Scientist: The target is a DUF4296 domain-containing protein from Flavobacteriaceae.

Target sequence: MKQNPLIYILLVLLFVSCYGVQKPDKPDDLLSEDKMVDVLVDLTIMSSAKGINKRELENRGIMPDSFIYNKHKIDSAQFVSSNDYYAYDIEKYNEMYVKVKTKLEDLRAFYKAEEEKSKEKQKKEKLKLSKNKLKGPIKK

Starting minibinder: MSRKERSRREIMIETLEIALEILDLIVEIAEAGGSLPKAEMFELIFGGKETLEELREILEEVEQ

Backbone model:
Amino acid sequence: MKQNPLIYILLVLLFVSCYGVQKPDKPDDLLSEDKMVDVLVDLTIMSSAKGINKRELENRGIMPDSFIYNKHKIDSAQFVSSNDYYAYDIEKYNEMYVKVKTKLEDLRAFYKAEEEKSKEKQKKEKLKLSKNKLKGPIKK
Amino acid sequence: MSRKERSRREIMIETLEIALEILDLIVEIAEAGGSLPKAEMFELIFGGKETLEELREILEEVEQ
């Protein structure tokens, strides 16, 4: 008897194979995954800062990309070739992005907590000033 | 609190929120079956606010 479902599944699998992405060669100077995560964190922060304050960075003579590469003692070619290699493995690359996201979320939580502490300190100072005004002039 | 110190924290918080949006859009494009070329994804990370607009446009095209 005909096994049409099996033939259909095989045809679908063949279509998927025809659309495969070419695997890049492993670079000789491949960055480790942990180093890639640290570089991506810094590059993403710098890229976002350029959108907010690009002129201030340029006035200080900071070229954002080279600043990050110099900090990590790498160059742009090494980063791009490493990124192309890791990005071929979608599952691995997504794991790296989860680590990047977690680090950015931790930083955001840290700065938000500092902001809340600063607001509480400011409220306490304003409350002290209000008490002094309600009691009138201090001299006498 | 000084106005200068408050401004720096507010800028950093805004910067981190933009960075997180960039990452979320990259993941959404990949999950929708989009194929950002890997080199172009590197350039999008460096683009800042313009990158957000470009990623949103790509996501709309993929979801068609």

All structures and effects on binding are computed rather than measured, coming from predicted complexes and the scoring of their interfaces.

The first trial is F46->N, at the end of the binder's second helix. What happens?

Colleague: It is predicted to weaken binding. In the parent, the best design so far, F46 rests against target L43 and makes a backbone hydrogen bond to target S47. With the small, polar asparagine replacing that hydrophobic ring, the binder cannot be placed reliably, so its new contacts are unknown. F46 stays.

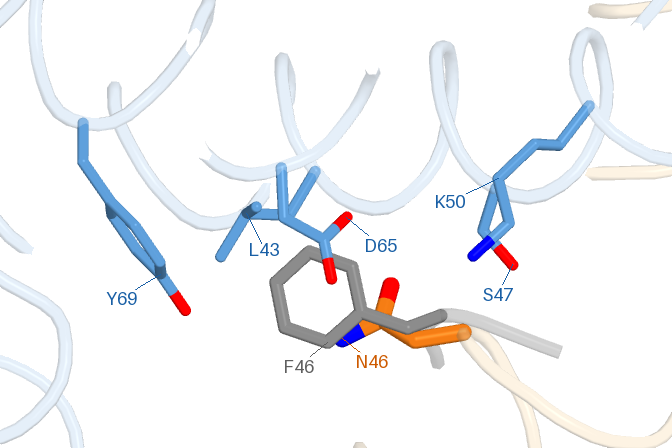
F46->N near target L43, S47 and K50, with the old side chain gray, the new one orange and target residues blue. In every panel, a dashed line is a polar contact in that particular model; only those that persist from model to model count as bonds in the text.

Scientist: What about M41->F, earlier in the same helix?

Colleague: Predicted binding is essentially unchanged. The methionine lies against target Y93, while the phenylalanine reaches both Y93 and Y97. An aromatic ring is a reasonable partner for tyrosines, but the added contact brings no clear advantage, and the parent keeps M41.

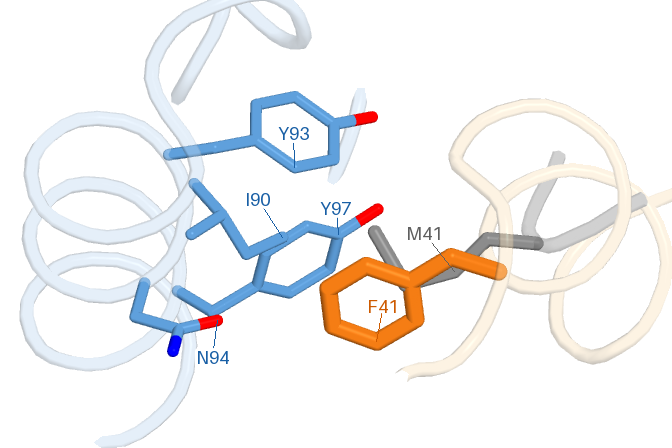
M41->F beside target I90, Y93, N94 and Y97.

Scientist: How does L20->V fare in the first helix?

Colleague: That variant is a poorer predicted binder and is set aside. The leucine fits among target K101, L104, E105 and R108, where even the charged residues offer hydrocarbon stems to lean on. The valine variant has no dependable pose. Its shorter side chain may not reach that surface, and valine also suits a helix less well.

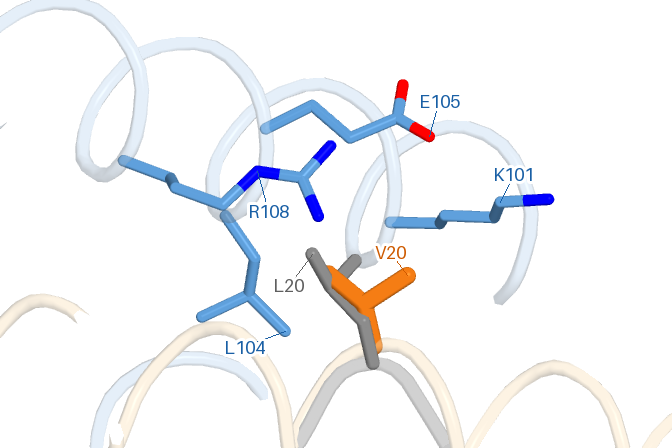
L20->V among target K101, L104, E105 and R108.

Scientist: And G48->Q, in the loop after the second helix?

Colleague: It is inferior by the score, so the glycine remains. G48 hydrogen-bonds through its backbone to target S47, whereas the glutamine variant yields no trustworthy complex. The loop may need glycine's unusual backbone freedom, or may lack room for a side chain.

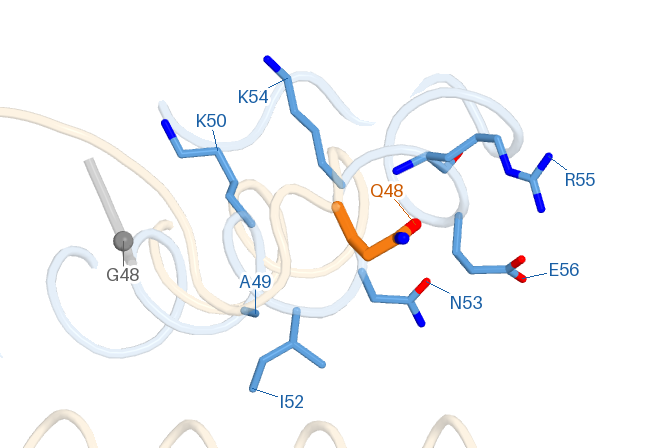
G48->Q, with the variant overlaid on the parent's pose, near target A49, K50, I52 and N53.

Scientist: What does V27->E do in the first helix?

Colleague: The modelled interface improves greatly. The valine has no consistent target contact, but the longer, negatively charged glutamate forms a salt bridge with target K101. The binder also shifts: its A19 meets target L104, and its L23 backbone and K38 hydrogen-bond to target Y97 and N94, respectively. Some packing is lost, including binder F42 against target F79. The charge pair plausibly drives the gain, though the rearrangement may contribute. This variant becomes the parent.

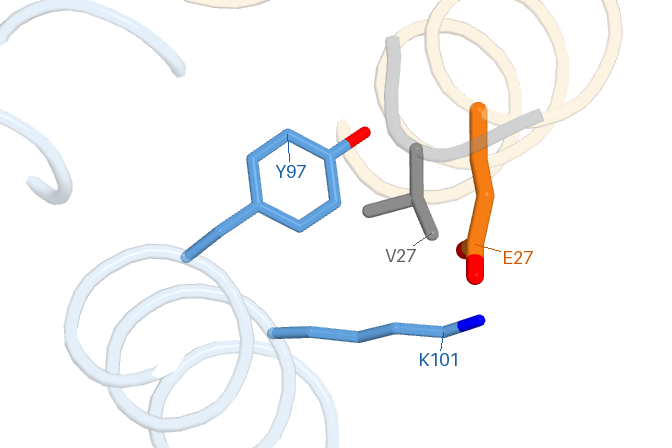
V27->E beside target Y97 and K101.

Scientist: With E27 in place, what is the effect of F46->N?

Colleague: It is predicted to weaken binding sharply. In this parent, the ring occupies a largely hydrophobic patch formed by target L40, L43, T44 and F79. Asparagine would be a poor match for that surface, although the variant's placement is too uncertain to show what it touches. The parent is unchanged.

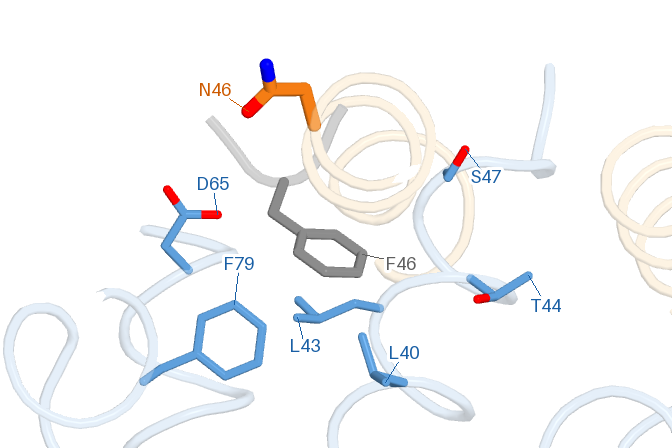
F46->N near target L40, L43, T44 and F79.

Scientist: Back in the first helix, how does T15->M compare?

Colleague: The two are about level by the score. The threonine sits against target I45, S48 and A49. Methionine keeps I45 and A49, extends to target I52 and makes a backbone hydrogen bond to S48, while binder K38 picks up target Y93. The site seems to accommodate either side chain, and T15 is retained.

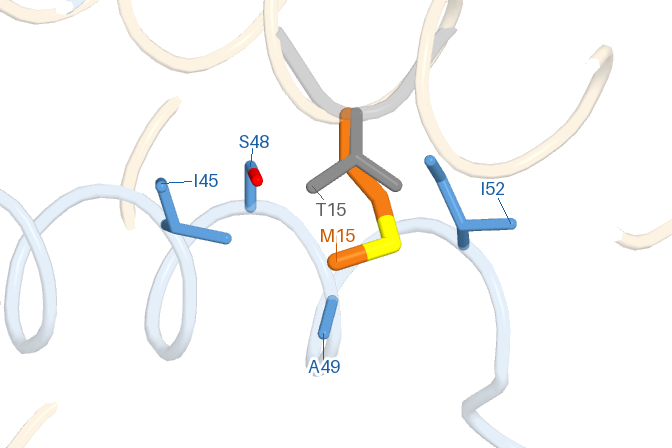
T15->M among target I45, S48, A49 and I52.

Scientist: What about A19->T, one helical turn along?

Colleague: The modelled interface deteriorates. Both residues touch target T44 and L104 and hydrogen-bond to target S48, alanine through its backbone. Elsewhere, binder I18 loses target S48, binder L23 loses target L104, and binder R8 comes close to the similarly charged target R60. The branched threonine probably disturbs a close fit between helices, so alanine stays.

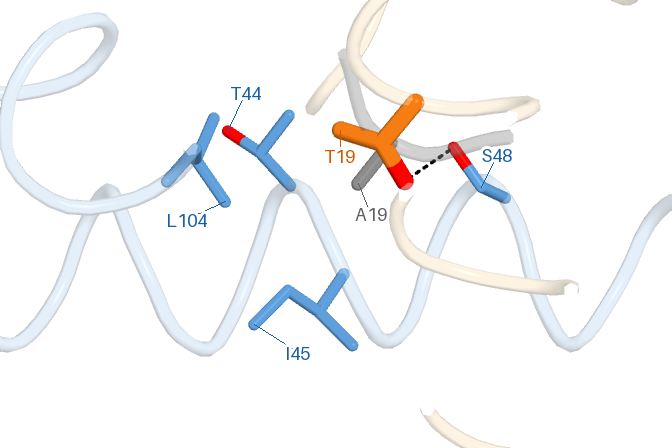
A19->T beside target T44, I45, S48 and L104.

Scientist: How does E40->L turn out in the second helix?

Colleague: It gives a better predicted binder and is carried forward. The glutamate has no stable partner on the target, whereas leucine lies against target Y93. The pose changes, bringing binder L36 onto target Y93 and Y97 and binder P37 onto target A87, while binder A19 and L23 lose target L104. A nonpolar side chain likely helps this helix settle against the tyrosine rings without the cost of burying a charge.

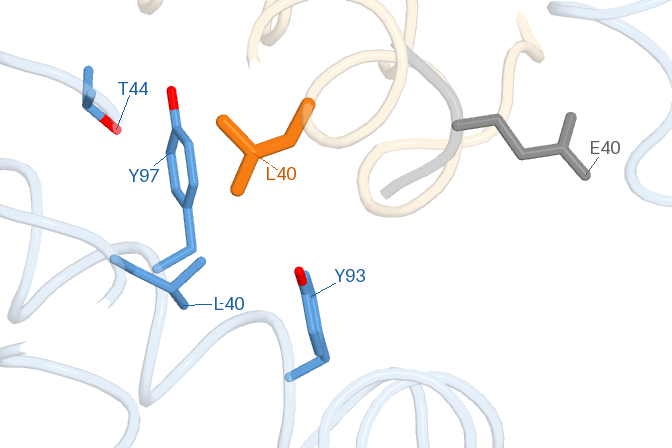
E40->L, with the old binder overlaid on the new pose, near target L40, T44, Y93 and Y97.

Scientist: What does F46->N do in the parent carrying both E27 and L40?

Colleague: It is far inferior by the score, and F46 is kept. Here the phenylalanine has no persistent target contact, while asparagine makes a backbone hydrogen bond to target S47. However, the binder moves: its E27 loses target Y97 and its L36 loses target Y93, although its F42 and I45 gain packing. Direct contact by the ring therefore cannot explain the result in every parent. It may also support the binder's own shape.

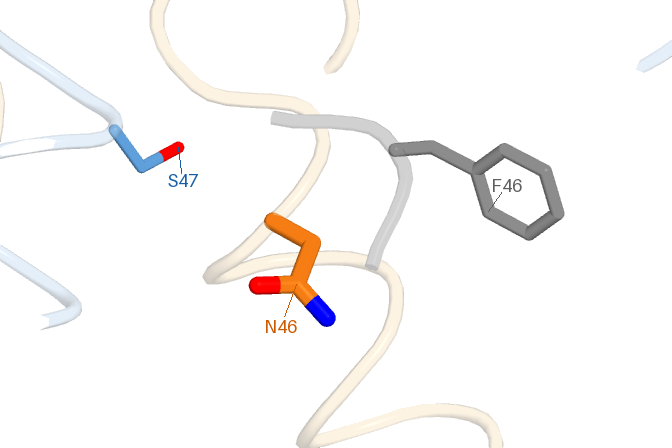
F46->N beside target S47, with the old binder overlaid on the new pose.

Scientist: What comes of I11->E, early in the first helix?

Colleague: Binding is predicted to weaken, so the substitution is dropped. The isoleucine only grazes target I52 and R60, and glutamate finds no lasting partner, even with that arginine nearby. In the shifted pose, binder E14 and I18 lose target I52 and binder L36 loses target Y93, while binder A19 and L23 regain target L104. The cost appears to be mostly indirect.

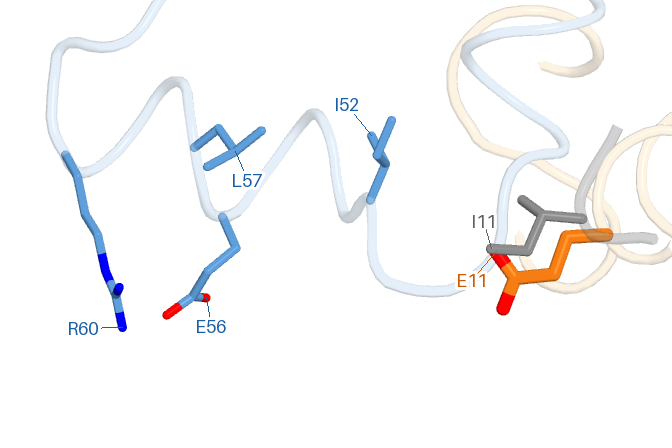
I11->E near target I52, E56, L57 and R60.

Scientist: And I22->A, further along that helix?

Colleague: This one is superior by the score and becomes the parent. The isoleucine just brushes target S48, and alanine has no regular contact at all. Elsewhere, binder I26 gains target Y97, binder E43 trades a hydrogen bond to target S47 for one to S48, and the backbone of binder I45 bonds to target K50. Removing bulk may let neighboring residues settle more favorably.

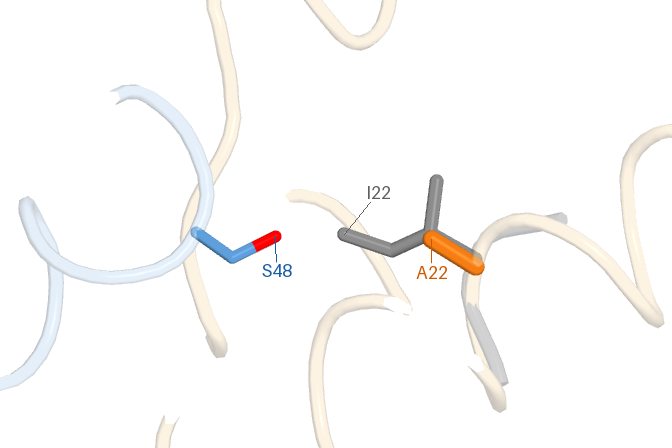
I22->A beside target S48.

Scientist: What happens with E43->F in the second helix?

Colleague: It is predicted to strengthen binding. The glutamate hydrogen-bonds to target S48 and, through its backbone, to target S47. Phenylalanine instead lies against both serines, and the backbones of binder A19 and L44 gain hydrogen bonds to S48 and S47, respectively. The small serines seem to leave room for a ring while finding polar partners in the binder's main chain. F43 joins the parent.

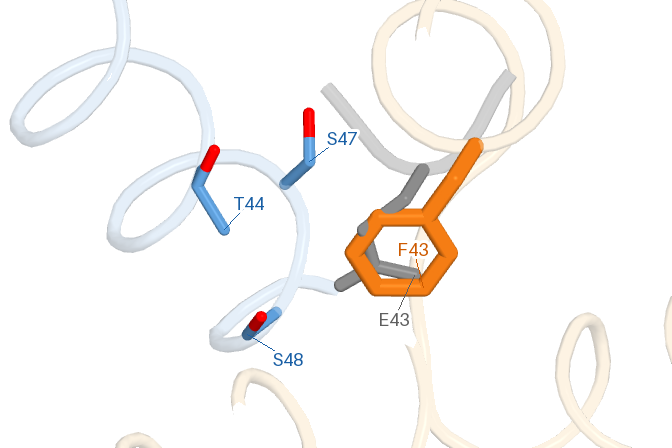
E43->F near target T44, S47 and S48.

Scientist: How does I26->M do in the first helix?

Colleague: The result is a poorer predicted binder, and I26 stays. Either side chain touches target Y97, but with methionine, binder L36 loses target Y93 as binder L23 gains target L104. That exchange does not clearly explain the decline. Perhaps the stiffer isoleucine holds the local packing together better.

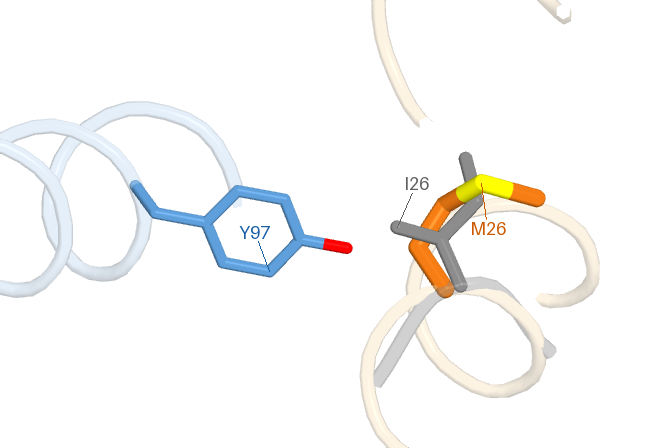
I26->M beside target Y97.

Scientist: What about L44->F in the second helix?

Colleague: The modelled interface deteriorates. The leucine contacts target L43 and T44, with a backbone hydrogen bond to target S47. Phenylalanine keeps these, reaches target L40 and adds a backbone bond to target K50. Meanwhile, target Y97 loses its packing with binder I26 and gains a hydrogen bond from binder E27. The larger ring may make its local contacts at the expense of the overall fit. L44 is retained.

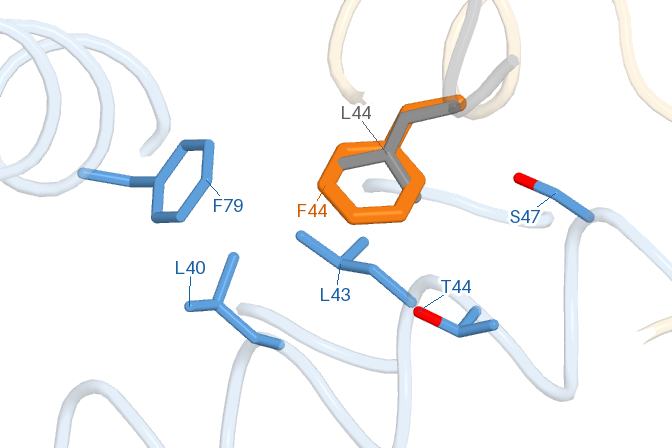
L44->F among target L40, L43, T44, S47 and F79.

Scientist: And G33->M, in the loop joining the first two helices?

Colleague: It is inferior by the score and is not kept. Neither residue engages the target consistently. Binder I26 and L40 both lose target Y97, although binder E27 gains a hydrogen bond to it and binder F43 reaches target T44. Replacing glycine may alter the turn, and with it the way both helices meet the target.

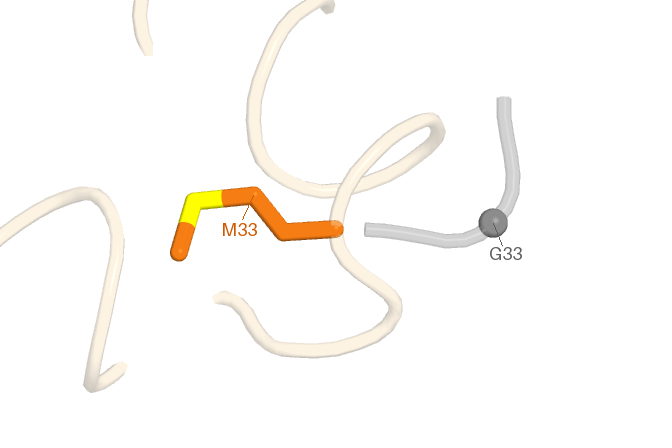
G33->M, with the old binder overlaid on the new pose and no target residue close enough to draw.

Scientist: What is the effect of L36->I, near the start of the second helix?

Colleague: It makes little difference to predicted binding. Both isomers rest on target Y93 and Y97, and binder L23 gains target L104 in the variant. Hydrophobic bulk of this size appears to serve with either branching pattern. The parent keeps L36.

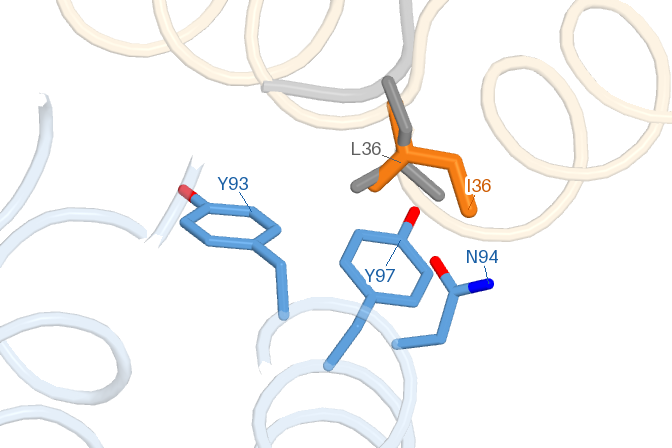
L36->I beside target Y93, N94 and Y97.

Scientist: How does I13->D fare in the first helix?

Colleague: It makes a much poorer predicted binder. The isoleucine nestles against target Y111, K112 and E115, and with aspartate no reliable bound arrangement emerges. The substitution probably removes useful nonpolar packing while placing a negative charge near target E115, and aspartate is also a weak helix former. I13 stays.

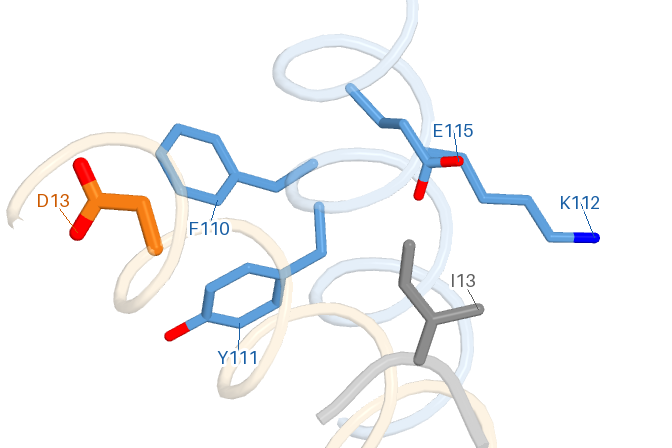
I13->D, with the variant overlaid on the parent's pose, near target F110, Y111, K112 and E115.

Scientist: And I11->Q, in the same helix?

Colleague: The modelled interface holds about steady, so the parent stands. The isoleucine makes only glancing contact with target I52, N53 and E56. Glutamine leans on I52 and hydrogen-bonds to N53, while binder I18 loses its own contact with I52, which may offset the gain. This position can apparently accept a neutral polar residue, although glutamate does less well in an earlier parent.

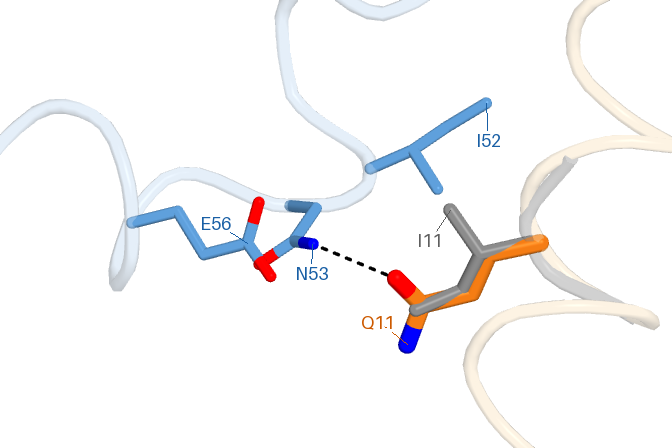
I11->Q near target I52, N53 and E56.

Scientist: Which design ranks highest overall?

Colleague: The one carrying V27->E, E40->L, I22->A and E43->F. It is a far better predicted binder than the starting design, and its interface is modelled with confidence.

Its sequence is: MSRKERSRREIMIETLEIALEALDLIEEIAEAGGSLPKALMFFLIFGGKETLEELREILEEVEQ

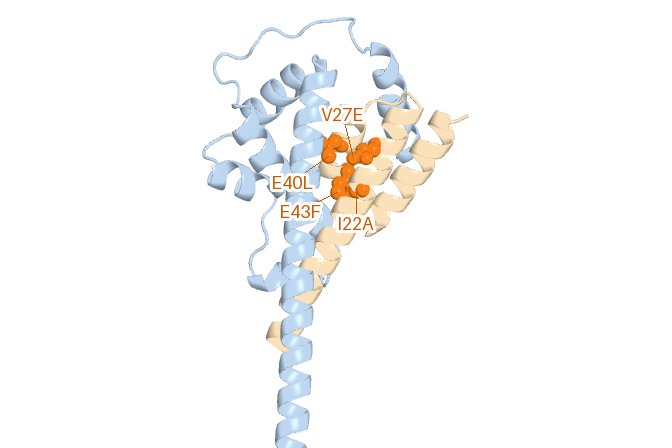
The whole final complex, with the target pale blue, the binder pale orange and side chains that differ from the start as orange spheres.

Scientist: What does this target want from a binder?

Colleague: The predictions favor two helices presenting mostly nonpolar side chains, with acidic residues placed to reach target lysines. On the binder's first helix, I13, L16 and L20 cover the target stretch from L104 to E115, including Y111. Binder E17 pairs with target K112, and binder D24 and E27 with target K101, though only E27 is tested by a substitution.

Target Y93 and Y97 favor hydrophobic partners, supplied by binder I26, L36 and L40. Around target S47 and S48, the preferred arrangement is a ring at binder position 43 with backbone hydrogen bonds from binder A19, L44 and G48. Within the binder, alanine is favored at positions 19 and 22, glycine at 33 and 48, and phenylalanine at 46, even when that ring has no consistent target contact. Positions 15, 36 and 41 tolerate the hydrophobic alternatives tried.

The predictions argue against acidic residues at binder positions 11 and 13, valine at 20, methionine at 26, asparagine at 46, and extra bulk at 19, 44 or those loop glycines. Added contacts at one position do not guarantee stronger predicted binding, so each side chain is best judged by how the whole interface fits around it.